User: The target is a bacterial STAS domain-containing protein, and the binder is a 74-residue minibinder.

Target: MTSTSLEHEDLREDLRRIRLGGRLDMVGVGEIELRFTSLAASKPMRVLVDLTGVSFLASVGLRCIIHSARAQEQKGGRMALLVGDNTLVRSTLETVGVSDIIPVCSDEASAIDALSG

Starting binder: VSRAFRRVLERFLPPELLDAMLRALEKRFGVRIDTPAQFREVLRKNREANRPGNPLFFGDDEIDALERALDRLE

Computed backbone of the complex, before any changes:
């Protein structure tokens, strides 16, 4: 059973939450990448990417997220990552230095604050 | 790292963090990564370590695809 999921909600006119769940490995990313890119980077917005429900974040998943963050930044928008208490995903992001290029936040309020810049 | 080898890596790793990820892999697995052969050793070790609770960089399906891509390098 595939467990990769993507849901989204526009919390405000200029603020979108994209919630990813399950495995972001090569198969899982392949299933959702086009939708993710469209929602995360097709126009300038503040995008909160919620990774709290991600069970595995492989390199291709990280590559997908960073590519969209850079595309959003190029359009004048912004992205922040919500990891909550997901220690495996947080450890991966810290080990490779993602927080140097995308805010990595422990709760939704912090993520929304990071997007206010 | 040769240009061809780097192009393969960039299909699977974020280019923005490529060097940092290679250094993290070298540190995690104790293997220098300058050549495709050295990277294959890292992939083998990563597959053996793919278990809950490990900081993992590549899933098994990714490793399979990487190994096929590396087979095309000469």
């Amino acid at each position: 059973m595939t467990s990769t999921s993507l849901e989204h909600e526009d919390l405000r006119e200029d603020l979108r939450r994209i919630r990813l769940g399950g495995r972001l490995d090569m198969v899982g990313v392949g299933e959702i990448e086009l939708r993710f890119t469209s929602l995360a980077a097709s126009k300038p917005m503040r995008v909160l990417v919620d990774l709290t429900g991600v069970s595995f974040l492989a390199s291709v998943g990280l590559r997908c997220i960073i590519h969209s963050a850079r595309a959003q930044e190029q359009k004048g928008g912004r992205m922040a990552l919500l990891v909550g208490d997901n220690t495996l995903v947080r450890s991966t992001l810290e080990t490779v230095g993602v927080s140097d290029i995308i805010p990595v936040c422990s709760d939704e309020a912090s993520a929304i604050d990071a997007l206010s810049g | 790292v040769s240009r061809a080898f780097r192009r393969v890596l960039e299909r699977f790793l974020p280019p923005e963090l490529l060097d940092a990820m290679l250094r993290a892999l070298e540190k995690r697995f104790g293997v220098r990564i300058d050549t495709p052969a050295q990277f294959r050793e890292v992939l083998r070790k990563n597959r053996e370590a793919n278990r809950p609770g490990n900081p993992l960089f590549f899933g098994d399906d990714e490793i399979d695809a990487l190994e096929r891509a590396l087979d095309r390098l000469e």

What is the site like?

Reply: The target offers a hydrophobic surface including Leu62, Ile66, Val96 and Ile101, bordered by Arg63 and Arg70, with hydrogen-bonding groups around Met26, Ser59 and Val60. All structures and binding outcomes here come from computation, not measurement.

User: Is the G59S variant predicted to be the better binder?

Reply: No, predicted far worse than the start. Binder loop residue Gly59 grazes target Phe56 and Ala58; with serine, no reliable pose emerges. The loop may prefer glycine's flexibility.

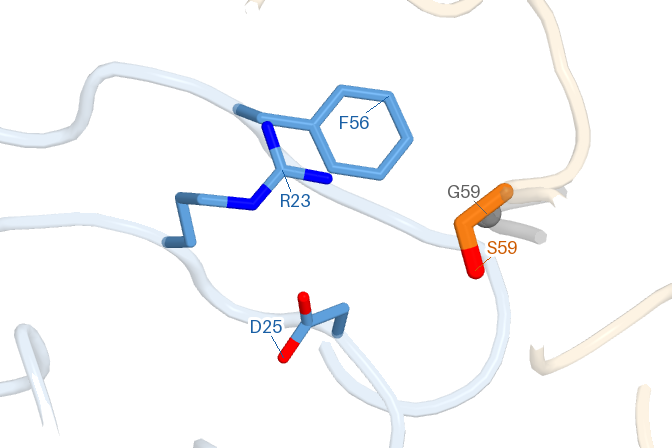
G59S with target Arg23, Asp25 and Phe56, showing the old residue in gray, the new in orange and the target in blue. The close-ups each come from a single predicted structure, whose polar contacts are dashed; the discussion ignores those that don't recur across predictions.

User: Does A20G raise, lower or preserve binding?

Reply: It sharply lowers predicted binding. Binder Ala20, in helix 2, lightly touches target Val96, and the variant cannot be placed with confidence. Glycine may destabilize the helix.

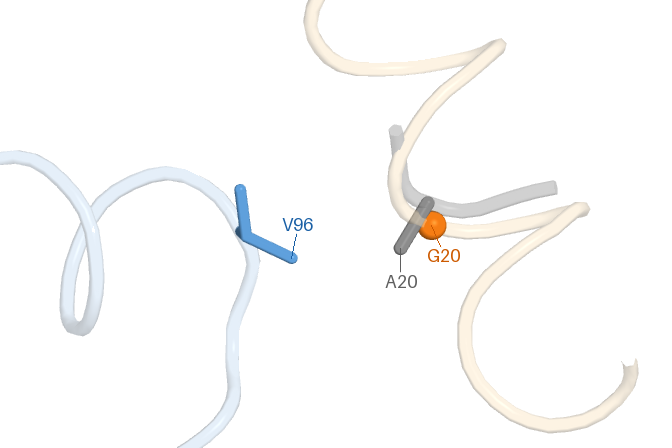
A20G with target Val96.

User: Say whether N46Q with G59S raises binding.

Reply: It doesn't; predicted binding is about flat. Binder position 46, in helix 3, makes no lasting contact either way. Ser59 rests against target Phe56, while binder Asp61 loses its hydrogen bonds to the target's Met26 and Val27 backbone. The contacts don't explain why serine is tolerated here.

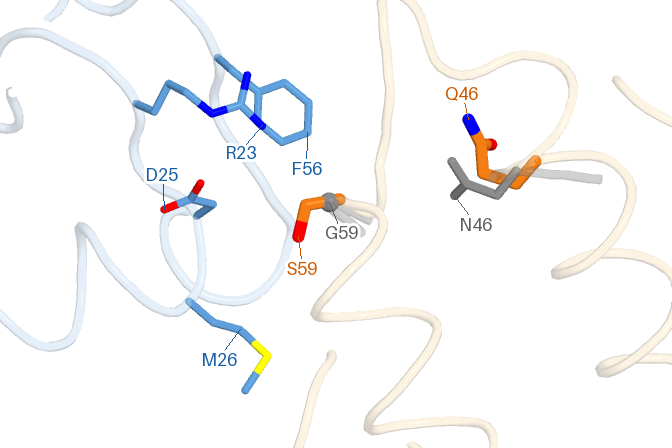
G59S and N46Q with target Arg23, Asp25, Met26 and Phe56.

User: Good or bad for binding: R11K with G59S?

Reply: Bad, predicted far worse. Binder Arg11, in helix 1, brushes target Arg63, and Gly59 brushes target Phe56 and Ala58. The pair yields no dependable pose, as with G59S alone.

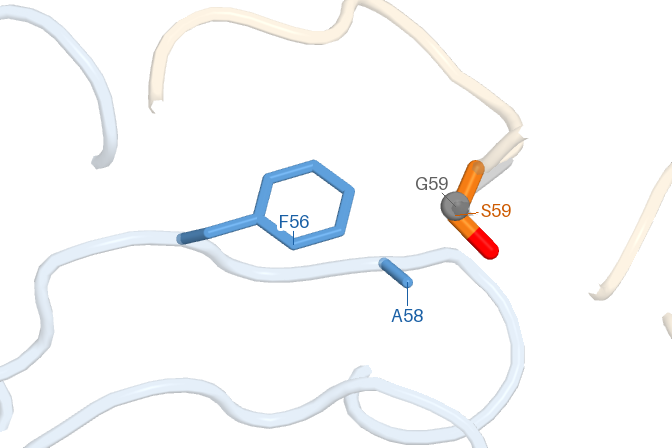
G59S with target Phe56 and Ala58.

User: Is the variant with P14T and F57Y predicted to bind better?

Reply: No, predicted far worse, with its placement uncertain. In the binder's loops, Pro14 sits against target Leu62, Arg63 and Ile66, and Phe57 against target Thr95 and Val96. Losing proline's rigidity or burying a hydroxyl could be responsible.

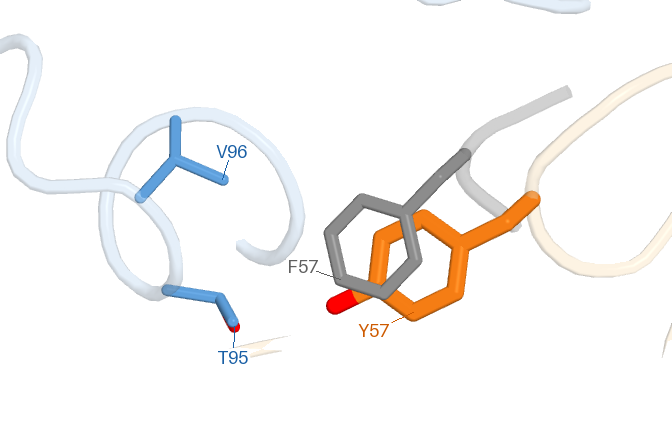
F57Y overlaid on the earlier design's pose, with target Thr95 and Val96.

User: Does P15D with G59V raise, lower or preserve binding?

Reply: It greatly lowers predicted binding. Binder Pro15 skims target Arg63, and Gly59 skims target Phe56 and Ala58; the variant has no convincing pose. Either mutation might distort its loop.

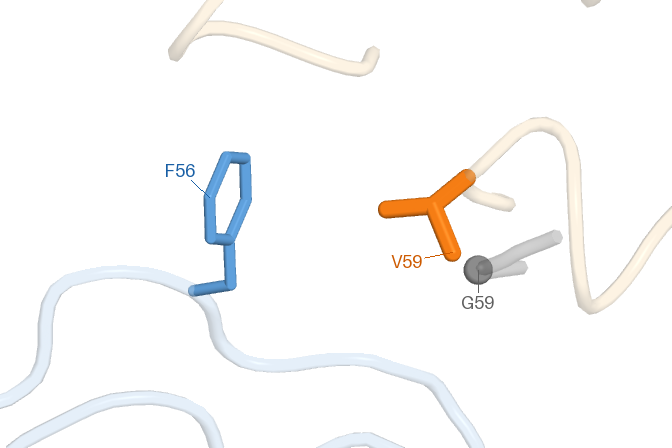
G59V with target Phe56.

User: Say whether R11K alone raises binding.

Reply: It doesn't; predicted binding is essentially unchanged. Lysine grazes target Arg63 as arginine does, keeping the same charge. Binder Glu16 gains a salt bridge to target Arg70, but the start remains the current lead.

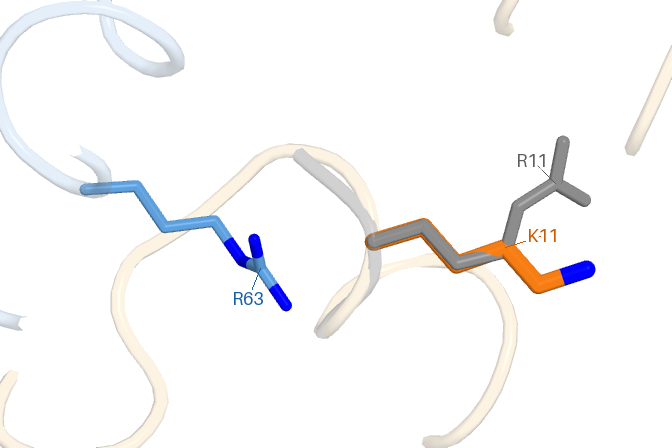
R11K with target Arg63.

User: Good or bad for binding: F12Y with E16Y?

Reply: Bad, predicted worse. Binder Phe12, in helix 1, hydrogen-bonds through its backbone to target Ser59, whereas Tyr12 only brushes target Ser59, Val60 and Arg63. Binder loop residue 16 still lies against target Ile66 and Arg70, but loses the charge that complements arginine. Either change may matter.

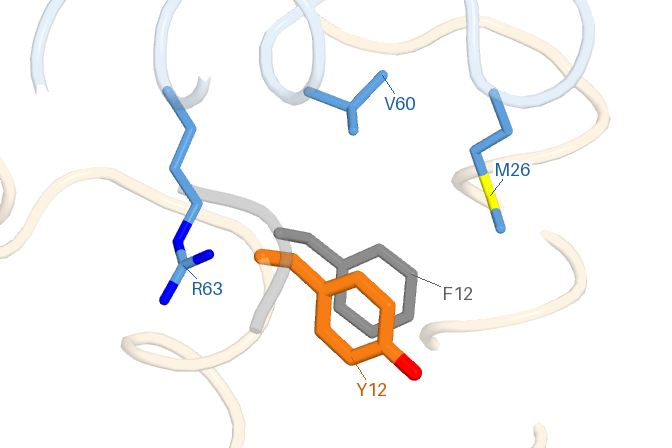
F12Y with target Met26, Val60 and Arg63.

User: Is the variant with E16S and M21A predicted to bind better?

Reply: No, predicted worse. Binder Ser16 scarcely reaches target Ile66 and Arg70, and Ala21, in helix 2, scarcely reaches target Val96, where the longer originals pack. Binder Leu17 also loses target Ile66. Thinner packing is the likely cost.

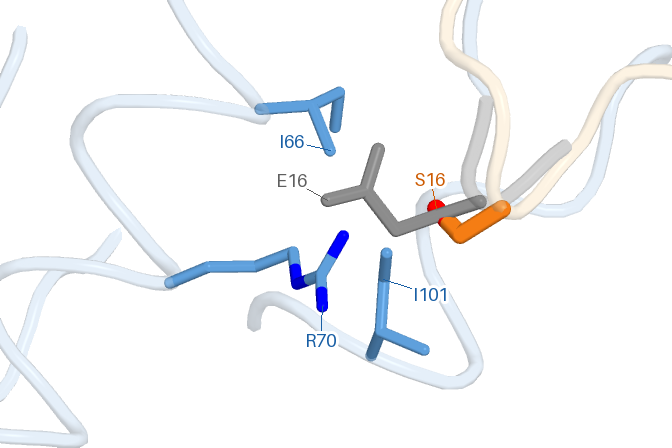
E16S with target Ile66, Arg70 and Ile101.

User: Does D34R with R40A raise, lower or preserve binding?

Reply: It raises predicted binding, making this the current lead. Neither binder position, in a loop and helix 3 respectively, holds a target contact before or after. Elsewhere, binder Ala20, Met21 and Phe57 gain packing against target Val96, Ser59 and Thr92 respectively, though contacts with target Val98 and Thr95 fade. Binder Asp61 also escapes the like charge of target Asp25. The effect seems indirect, and neither mutation can be credited alone.

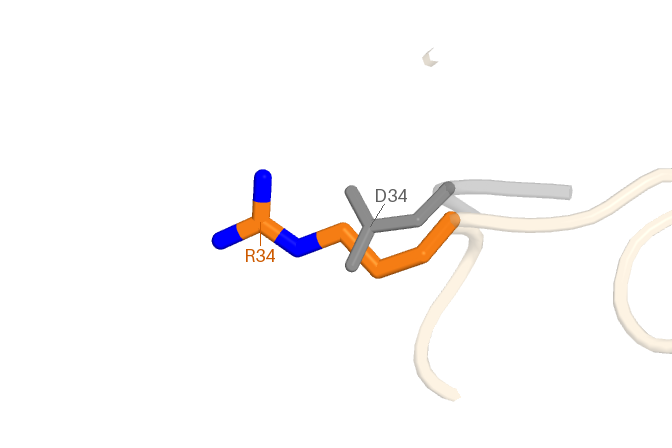
D34R, with no target residue near enough to draw.

User: Say whether L13F with F57L raises binding.

Reply: It doesn't; predicted binding falls steeply. Binder loop position 13 grazes target Ser59 and Arg63 either way. Leu57 keeps the backbone hydrogen bond with target Ser59 but loses the ring's packing against target Thr92 and Val96, and binder Ala20 loses Val96 too. That suggests the ring matters, although L13F may contribute.

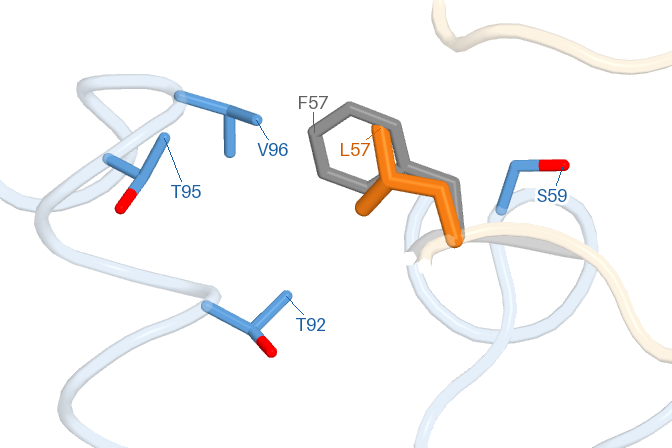
F57L with target Ser59, Thr92, Thr95 and Val96.

User: Good or bad for binding: L17E with E62H?

Reply: Bad, predicted far worse, without a trustworthy pose. Binder loop residue Leu17 nestles among target Ile66, Val96 and Ile101, probably a poor home for a charge. Binder Glu62, in helix 4, contacts target Met26 and Val60, so both mutations disturb the interface.

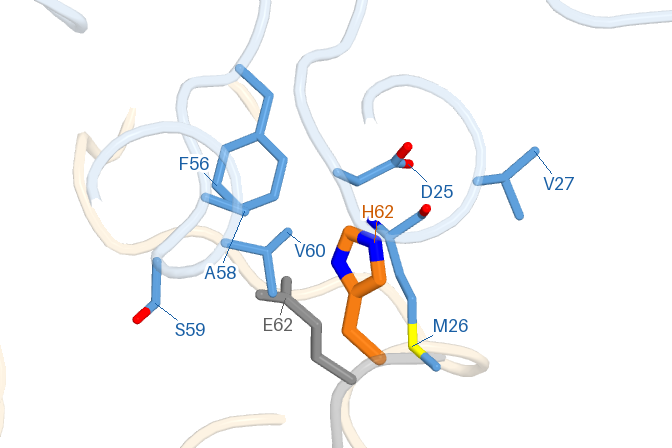
E62H overlaid on the earlier design's pose, with target Asp25, Met26, Val27, Phe56, Ala58, Ser59 and Val60.

User: Is the variant with only E62H predicted to be the better binder?

Reply: No, predicted far worse, again with no reliable placement. Binder Glu62 accepts a hydrogen bond from the backbone of target Val60, and histidine probably cannot mimic that carboxylate. Since E62H does this alone, the cost of L17E remains unknown.

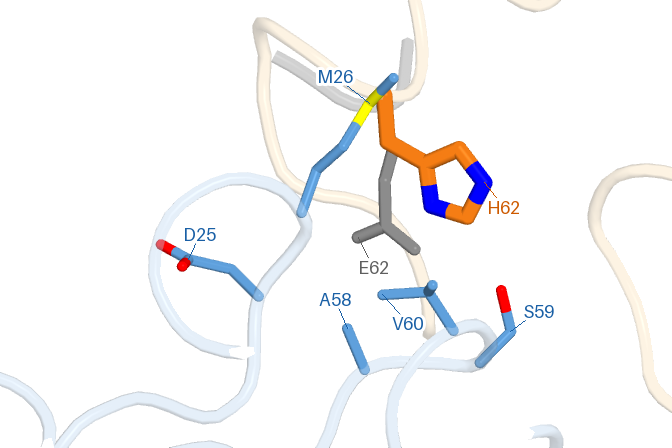
E62H with target Asp25, Met26, Ala58, Ser59 and Val60.

User: Does L13M with V31I raise, lower or preserve binding?

Reply: It raises predicted binding, and both mutations join the current lead. Binder Met13, like leucine, only skims target Ser59 and Arg63, and loop position 31 has no lasting contact either way. Binder Glu62 switches its hydrogen bond from the backbone of target Val60 to that of Met26, approaching the like-charged target Asp25. These mixed changes don't clearly explain the gain.

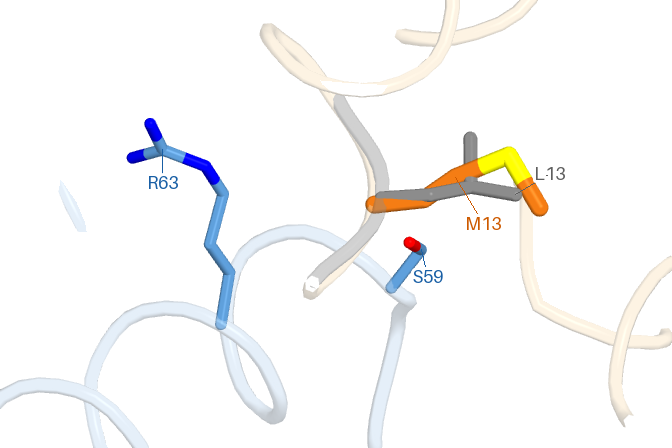
L13M with target Ser59 and Arg63.

User: Say whether R11K with G59S raises binding in this background.

Reply: It doesn't; it lowers predicted binding. Binder Lys11 still grazes target Arg63, while Ser59 brushes target Arg23 and Asp25 as well as Phe56. Binder Glu62 loses its contact with target Asp25 and its hydrogen bond to target Met26, perhaps because the preceding loop shifts.

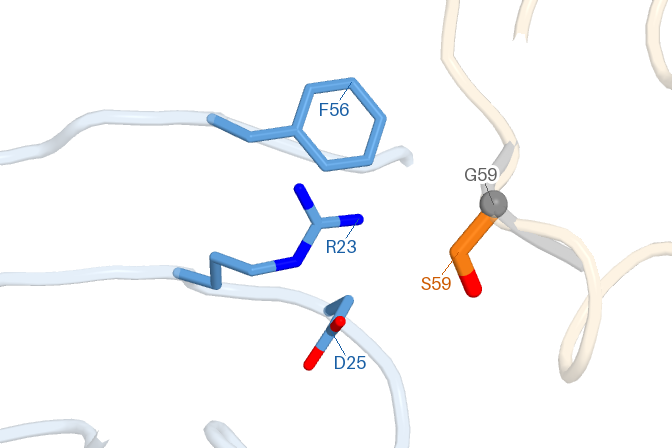
G59S with target Arg23, Asp25 and Phe56.

User: Good or bad for binding: F58L?

Reply: Good, predicted better, so it joins the current lead. Binder loop residue Phe58 presses against target Ser59, whereas leucine only skims target Phe56 and Ser59. Binder Leu56 gains a backbone hydrogen bond to target Thr92 as binder Phe57 loses its packing there, and binder Asp61 replaces Glu62 beside target Asp25. The smaller side chain may let the loop settle differently.

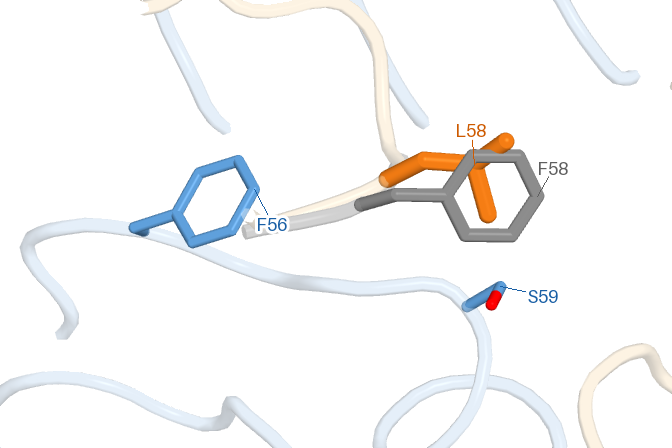
F58L with target Phe56 and Ser59.

User: Is the variant with R28E and G59S predicted to bind better?

Reply: No, predicted worse. Binder position 28, in helix 2, holds no target contact either way. Ser59 packs against target Asp25 and Phe56, where glycine makes only light contact, but binder Pro55 loses target Phe56 and binder Leu56 loses its hydrogen bond to target Thr92. Serine may displace the loop, though R28E could contribute.

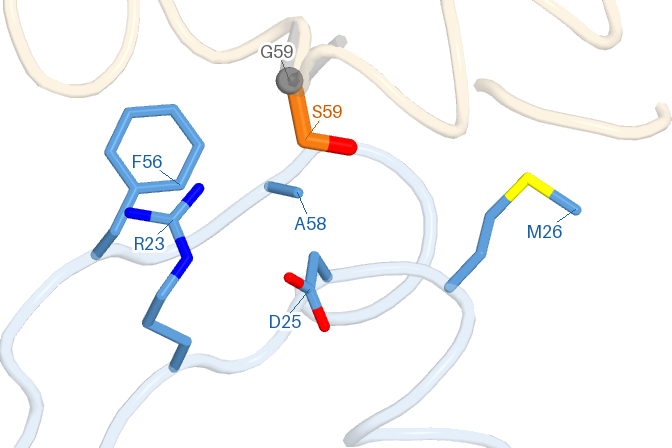
G59S with target Arg23, Asp25, Met26, Phe56 and Ala58.

User: Which design is best overall?

Reply: The one carrying L13M, V31I, D34R, R40A and F58L. It is predicted to bind far better than the start, with a confidently modelled interface.

Final binder: VSRAFRRVLERFMPPELLDAMLRALEKRFGIRIRTPAQFAEVLRKNREANRPGNPLFLGDDEIDALERALDRLE

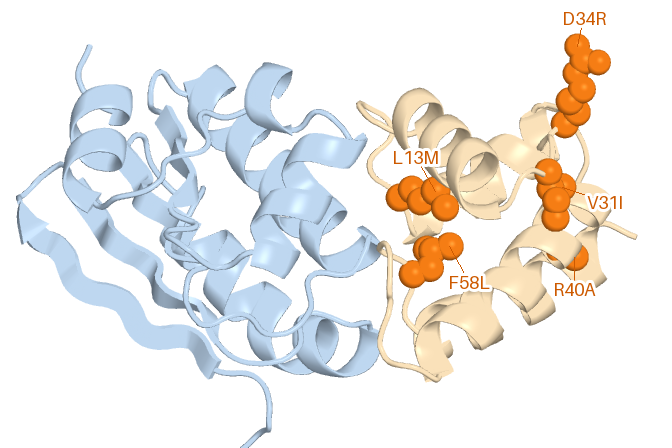
The final complex, with the target pale blue, the binder pale orange and side chains that differ from the start as orange spheres.

User: What does this target want from a binder?

Reply: The predictions favor hydrophobic cover for target Leu62, Ile66, Val96 and Ile101, supplied by binder Pro14, Leu17, Ala20, Met21 and Phe57. Binder Phe12 and Phe57 add backbone hydrogen bonds around target Ser59 and Val60. Acidic side chains suit the polar edges: binder Glu16 pairs with target Arg70, Asp61 bonds to the backbone of target Met26 and Val27, and Glu62 to that of target Ser59 and Val60.

Single mutations give the clearest preferences on the binder: alanine over glycine at 20, leucine over phenylalanine at 58, glycine over serine at 59, and glutamate over histidine at 62. Serine at 59 is tolerated in one pairing but never appears in an improved variant. Paired mutations argue more tentatively against replacing the prolines at 14 and 15 or the phenylalanines at 12 and 57, or shortening residues 16 and 21. The predictions also favor some changes with little or no target contact, so positions outside the interface deserve attention too.